Researcher: The target is an amidase from Alphaproteobacteria, possibly just one domain of it: MKGDNRIANRAARYLVWVPAALVAFYVAISWSGWRHQAAQAAGLGARMTCSCRYVEGRGLESCQQDLAGMPWMALVRYGDDPAARRVTASIPMMAERSAGLREGFGCLPDKP

The starting minibinder is: DLKKFILIIKFLIEFHLLNKFLQKISEEIIKEETKDPEGEEGERLEYQLEDILFMIQIKIQGIMIEEFLKEFRKLQ

The predicted pose of the binder on its target:
């Protein structure tokens, strides 16, 4: 009555391993697209935070509240450079973008 | 259990294809709208279009995820 358990254990290993391989493959083929979206989120975050901080004159934490509800924006880390009036936004390992205040134009992105 | 697995795989395939399609369309729209302007005006237009299209894209992604979660909870 236990012979099916040996075959079931081998089948159970394959059933676990095969889905794991499929998930890894899906992540691998999607990675460049995810990095592209991360770059777009970092760029948006840098520009919005720079405008809020240096055009409106609000504190850094207050500026980030409006953006924190969006899926990608919770992952964004911000750095502030008051001497250059520039904000750097990054998602670790994926993307980094920056924006600086230009008089007469507001905050403009740095070249990617 | 098997129905849940099939639903997840179907969603992942559709989600990946939709994202690739939206990225391709966004790139073509930006290319077409910025081919005439040059210099800083071209860069500003590209940046403005990129932000608008990104916000639309993430809203569509959010809608698709929410629809998947509704269907997945029905199988619970």
């Amino acid at each position: 009555m236990k012979g099916d358990n040996r075959i079931a254990n081998r089948a159970a290993r394959y059933l676990v391993w095969v889905p794991a391989a499929l998930v890894a493959f899906y992540v691998a083929i999607s990675w460049s697209g995810w990095r592209h979206q991360a770059a777009q989120a970092a760029g948006l975050g840098a520009r919005m935070t720079c405008s809020c901080r240096y055009v409106e004159g609000r504190g850094l934490e207050s500026c980030q509240q409006d953006l924190a509800g969006m899926p990608w924006m919770a992952l964004v880390r911000y750095g502030d450079d008051p001497a250059a009036r520039r904000v750097t936004a990054s998602i670790p390992m994926m993307a980094e973008r920056s924006a600086g205040l230009r008089e007469g134009f507001g905050c403009l992105p740095d070249k990617p | 259990d098997l129905k849940k697995f099939i639903l997840i795989i179907k969603f992942l395939i559709e989600f990946h294809l939709l994202n690739k399609f939206l990225q391709k369309i966004s790139e073509e729209i930006i290319k077409e709208e910025t081919k005439d302007p040059e210099g800083e005006e071209g860069e500003r237009l590209e940046y403005q279009l990129e932000d608008i299209l990104f916000m639309i894209q993430i809203k569509i992604q959010g809608i698709m995820i929410e629809e998947f979660l509704k269907e997945f909870r029905k199988l619970q």

Modeller: Every structure and effect described here comes from a computed prediction of the interface rather than from a measurement.

Researcher: The first candidate is Glu40Gln, in the binder's second helix. What does the glutamate touch, and what happens without it?

Modeller: It forms a salt bridge with the target's Arg102. The mutation is predicted to be neutral, so the starting design remains the current lead. Gln40 gives up the bridge and rests against the target's Phe105, which suggests that the charge pair is dispensable or that the new contact offsets its loss.

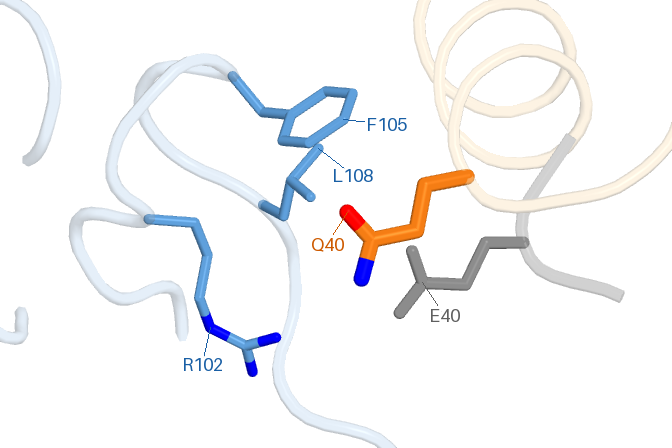
Glu40Gln near the target's Arg102, Phe105 and Leu108, with the old side chain gray, the new one orange and target residues blue. Here and below, any dashes link polar atoms that lie close in one sampled model; only those that persist from model to model count as bonds in the text.

Researcher: What about Phe54Leu, further along that helix?

Modeller: The binder's Phe54 lies against Gln37, Gln40, Ala41 and Leu44 on a target helix. The predicted effect is strongly negative, and the mutation is dropped. No reliable bound arrangement emerges, so there are no new contacts to describe. Leucine is hydrophobic too, but probably cannot cover the surface that the broad aromatic ring does.

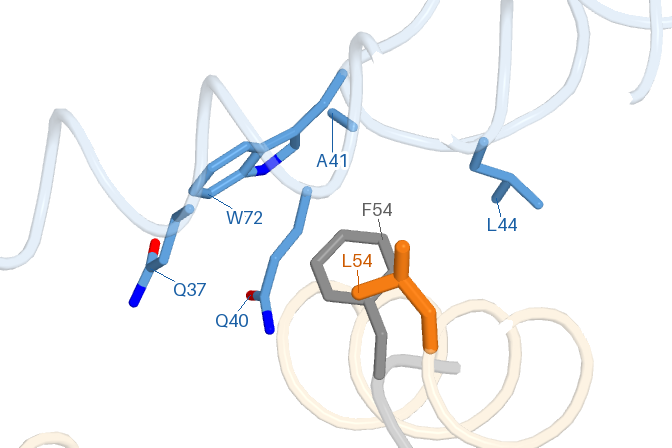
Phe54Leu with the target's Gln37, Gln40, Ala41, Leu44 and Trp72.

Researcher: How does Asp51Gln fare?

Modeller: The binder's Asp51, also in the second helix, touches the target's Leu44 and makes a salt bridge with its Arg47. Glutamine is predicted to impair binding and is not kept. The binder's placement becomes uncertain, plausibly because an uncharged amide cannot replace the attraction between a carboxylate and arginine.

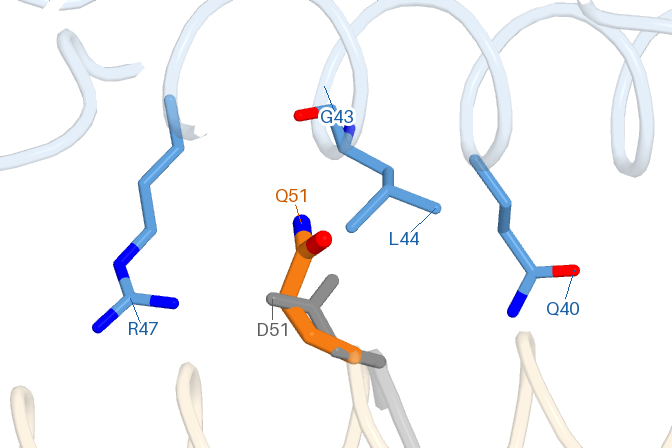
Asp51Gln with the target's Gln40, Gly43, Leu44 and Arg47.

Researcher: And Asp51Glu, replacing the same aspartate beside the target's Leu44 and Arg47?

Modeller: That is predicted to be beneficial, and this candidate becomes the current lead. Glu51 keeps the salt bridge and the Leu44 contact, and its longer chain also lies along Arg47. Elsewhere, the binder's Glu43 meets the target's Lys111, its Glu46 forms a salt bridge with that lysine, and its Tyr47 reaches the target's Leu108. Glutamine is about as long as glutamate, so the extra reach seems useful only with the negative charge.

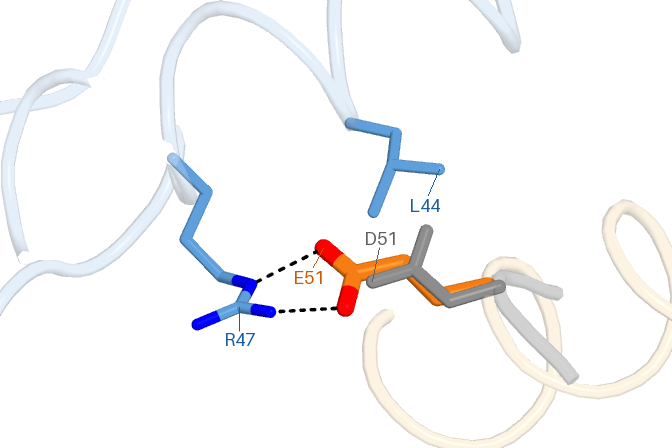
Asp51Glu with the target's Leu44 and Arg47.

Researcher: With Glu51 in place, what does Phe54Leu do?

Modeller: Here the binder's ring sits on the target's Gln40, Ala41 and Leu44. The mutation is predicted to be severely damaging and is discarded. Again the binder has no dependable position on the target. Seeing this in both backgrounds suggests that the ring is an anchor, whose loss Glu51 cannot make up for.

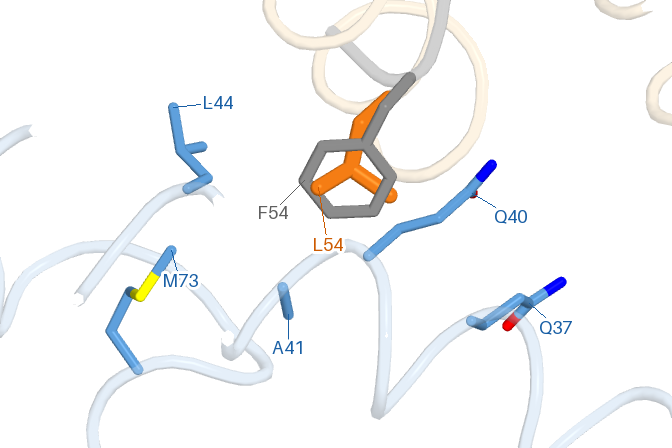
Phe54Leu with the target's Gln37, Gln40, Ala41, Leu44 and Met73.

Researcher: Lys70Asp reverses a charge late in the binder's second helix. Does that matter?

Modeller: The lysine has no consistent partner on the target. The reversal is predicted to be neutral, leaving the current lead unchanged. Aspartate finds no partner either, so this charge is probably too remote to matter.

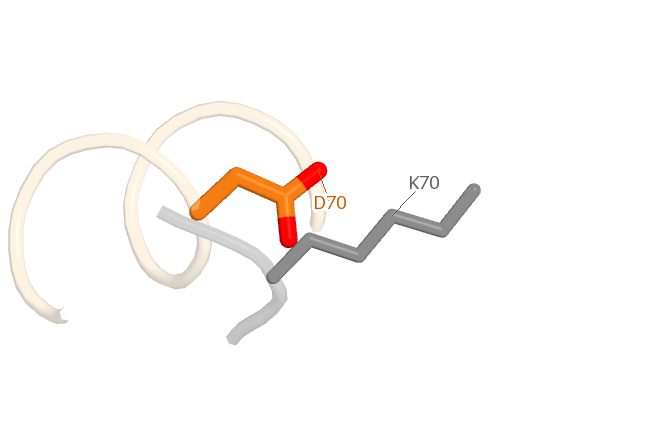
Lys70Asp, with no target residue near enough to be drawn.

Researcher: What about Gln76Leu, at the binder's C-terminus?

Modeller: That glutamine sits in the tail, with no lasting contact with the target. Leucine is predicted to be tolerated, without a gain, and is not adopted. It also stays clear of the target, so its hydrophobic side chain appears to have nothing there to bury against.

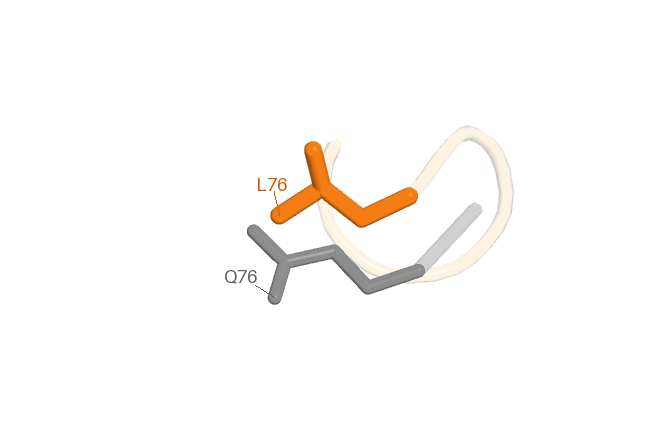
Gln76Leu, with no target residue within drawing range.

Researcher: Next is Ile58Met, a helical turn beyond the binder's Phe54.

Modeller: In the current lead, Ile58 rests on Pro71 in a target loop. The predicted effect is negligible, so isoleucine stays. Methionine holds on to Pro71 and extends to the target's Gln37, while the salt bridge from the binder's Glu46 to the target's Lys111 disappears. These changes may cancel out, or neither may count for much.

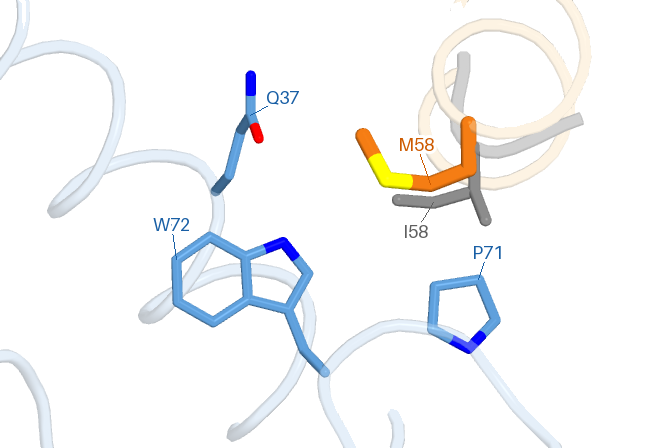
Ile58Met with the target's Gln37, Pro71 and Trp72.

Researcher: What happens with Tyr47Trp in the binder's second helix?

Modeller: The tyrosine nestles against the target's Arg47, Leu108 and Pro109. Tryptophan is predicted to be neutral and is not carried forward. It touches the same residues, though the binder's Glu46 again loses its bridge to the target's Lys111. Either aromatic side chain seems to fit, with no evident reward for the larger one.

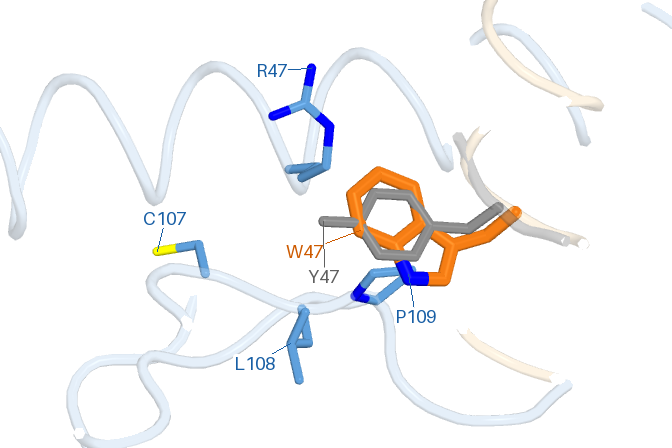
Tyr47Trp with the target's Arg47, Cys107, Leu108 and Pro109.

Researcher: How about Glu40Leu?

Modeller: The binder's Glu40 still pairs with the target's Arg102 in the current lead. Leucine is predicted to improve binding, and this candidate takes over. The salt bridge gives way to packing against Phe105 on a target strand, and the binder's Phe54 and Ile58 both gain contact with the target's Gln37. Glutamine also reached Phe105, without benefit, so the likely advantage is having a nonpolar side chain against that ring. An exposed salt bridge competes with water and can be worth less than such packing.

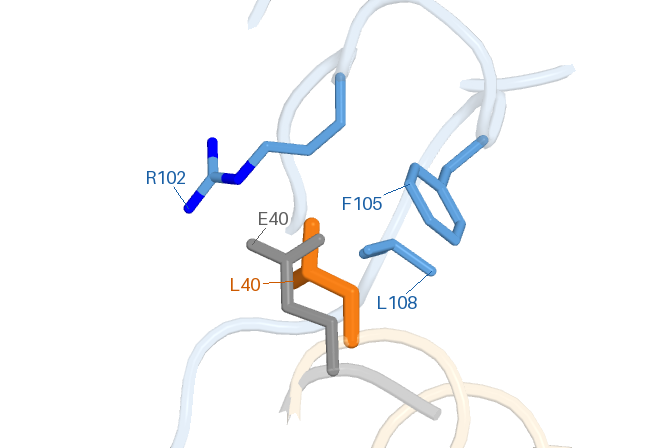
Glu40Leu with the target's Arg102, Phe105 and Leu108.

Researcher: In the binder's first helix, what does Leu12Trp do?

Modeller: Leu12 leans on the target's Tyr26 and hydrogen-bonds to it through its own backbone. Tryptophan is predicted to be highly deleterious, so leucine stays. Trp12 still touches Tyr26 and makes a hydrogen bond with it, while the binder's Ile58 loses the target's Gln37. Those changes hardly explain so large a drop, although the bulky indole may disturb how the helices sit.

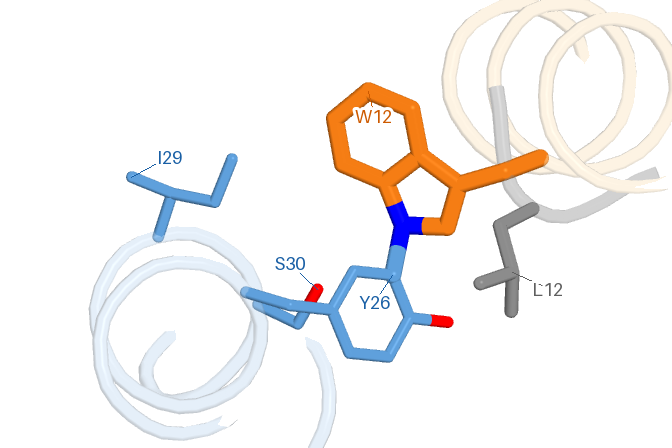
Leu12Trp with the target's Tyr26, Ile29 and Ser30.

Researcher: Back in the second helix, what about Gln57His?

Modeller: The binder's Gln57 only grazes the target's Gln37 and Gln40. The predicted effect is positive, and His57 joins Glu51 and Leu40 in the current lead. Histidine merely brushes Gln37. Meanwhile the binder's Gln23 loses its hydrogen bond to the backbone of the target's Gly33, and its Phe54 and Ile58 no longer pack against Gln37. The contacts do not account for this gain.

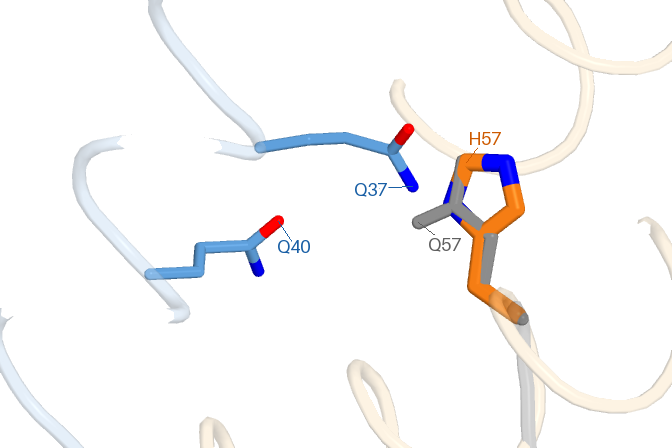
Gln57His with the target's Gln37 and Gln40.

Researcher: Does Leu17Phe change anything?

Modeller: Leu17, in the binder's first helix, does not regularly meet the target. The mutation is predicted to be neutral and is left out. Phenylalanine makes no stable contact either, so its extra surface presumably adds nothing to the interface.

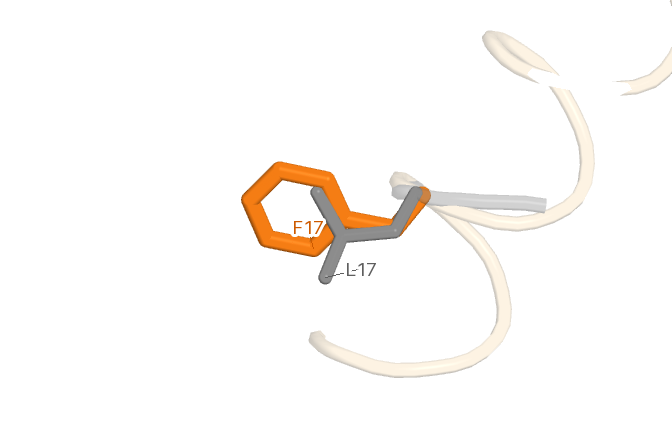
Leu17Phe, with no target residue close enough to show.

Researcher: Gly62Gln adds a side chain to the binder's second helix. What follows?

Modeller: The glycine has no persistent contact with the target. Glutamine is predicted to be tolerated, but the current lead stands. The new side chain just skims the target's Pro71, probably too lightly to help. Glutamine generally suits a helix better than glycine does, yet that brings no visible benefit here.

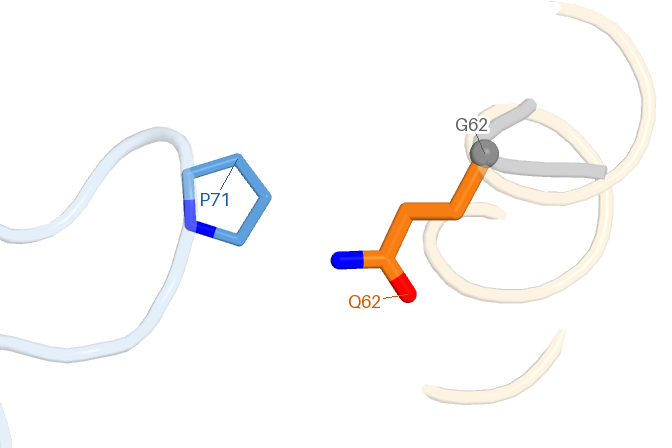
Gly62Gln with the target's Pro71.

Researcher: And Ile9Phe, in the first helix?

Modeller: The binder's Ile9 has no settled contact with the target. The predicted effect is essentially nil, and isoleucine is retained. The ring finds no target partner either, so, as at binder position 17, the added bulk seems to fall outside the interface.

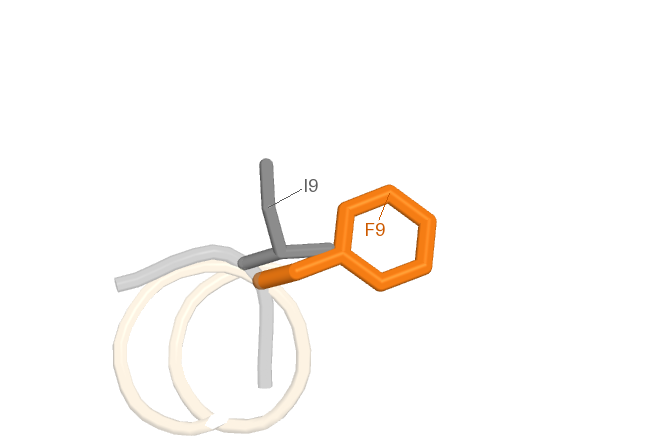
Ile9Phe, with no target residue nearby to draw.

Researcher: What does Ile58Tyr do?

Modeller: The binder's Ile58 is still against the target's Pro71. Tyrosine is predicted to be neutral, so it is not taken up. It keeps that contact, and the binder's Phe54 now reaches Pro71 too. The binder's Arg44 also meets the target's Phe105, and its Glu50 meets the target's Gln40. More contacts evidently need not mean a better prediction. With isoleucine, methionine and tyrosine all comparable, this position appears relaxed about shape.

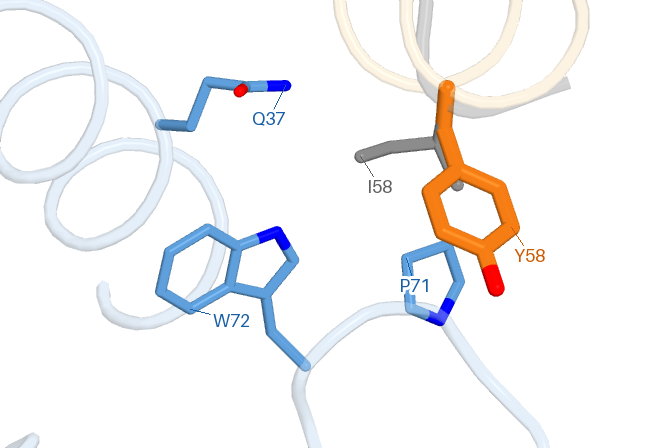
Ile58Tyr with the target's Gln37, Pro71 and Trp72.

Researcher: How does His16Val turn out?

Modeller: His16, in the binder's first helix, lies against the target's Tyr26 and Ile29 and hydrogen-bonds to its Ser30. Valine is predicted to be tolerated, with no advantage, so histidine remains. Val16 keeps only the Tyr26 contact, but the binder's Lys20 gains a hydrogen bond to the backbone of Ile29. That may compensate, or the histidine's other contacts may contribute little.

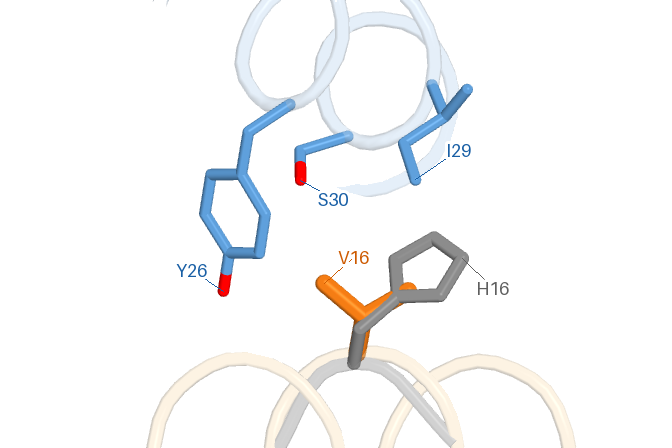
His16Val with the target's Tyr26, Ile29 and Ser30.

Researcher: What about His57Tyr?

Modeller: The binder's His57 makes only glancing contact with the target's Gln37. Tyrosine is predicted to impair binding sharply and is rejected. It has no consistent contact with the target, but losing so faint a touch does not explain the size of the effect. Histidine outperforms both glutamine and tyrosine here, for reasons that remain unclear.

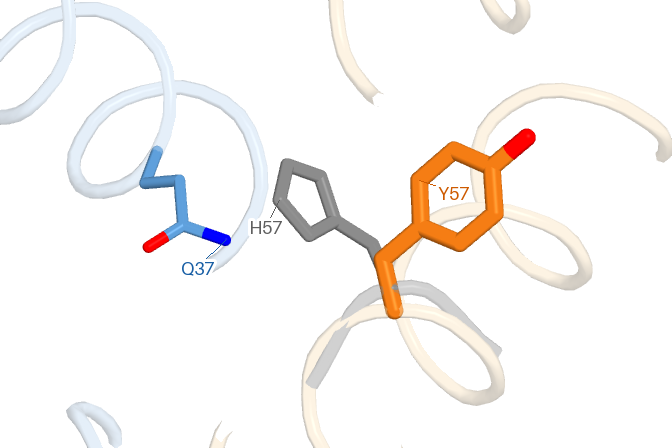
His57Tyr with the target's Gln37.

Researcher: Which design comes out best overall?

Modeller: The one combining Glu40Leu, Asp51Glu and Gln57His. It is predicted to bind far better than the starting design, and its interface is modelled with confidence.

Its sequence is: DLKKFILIIKFLIEFHLLNKFLQKISEEIIKEETKDPEGLEGERLEYQLEEILFMIHIKIQGIMIEEFLKEFRKLQ

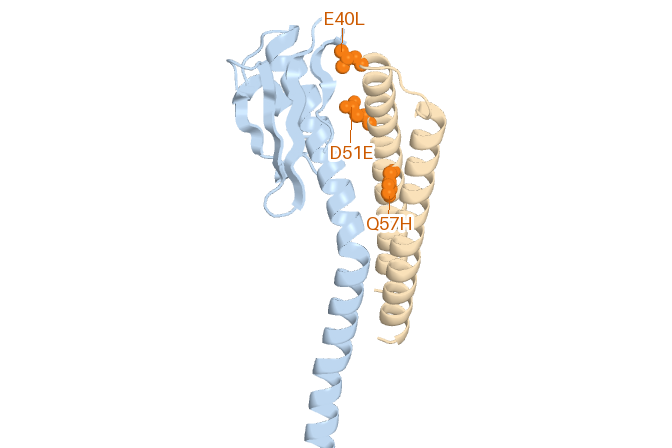
The whole final complex, with the target pale blue, the binder pale orange and the side chains that differ from the start as orange spheres.

Researcher: So what does this target want from a binder?

Modeller: The predictions favor an interface carried mainly by the binder's second helix. Position 54 wants a broad ring: phenylalanine covers the target's Gln40, Ala41, Leu44 and Trp72 in the final design. Position 51 wants a negative charge facing the target's Arg47, preferably glutamate. At position 40, nonpolar leucine is favored against the target's Phe105 and Leu108, and at 57 histidine is preferred despite its minimal contact.

There is more freedom at binder position 47, where tyrosine or tryptophan fits against the target's Arg47, Leu108 and Pro109, and at 58, where several largely hydrophobic side chains suit the target's Pro71. In the first helix, leucine is favored at 12 against the target's Tyr26, while 16 accepts histidine or valine. The binder's Gln61 also hydrogen-bonds to the target's Gln37, but it is never varied, so its importance is unknown.

The predictions argue against shrinking the binder's Phe54 to leucine, removing the charge at 51, or placing tryptophan at 12 or tyrosine at 57. They show no reward for the mutations at 9, 17, 62, 70 and 76, where the binder has little or no contact with the target.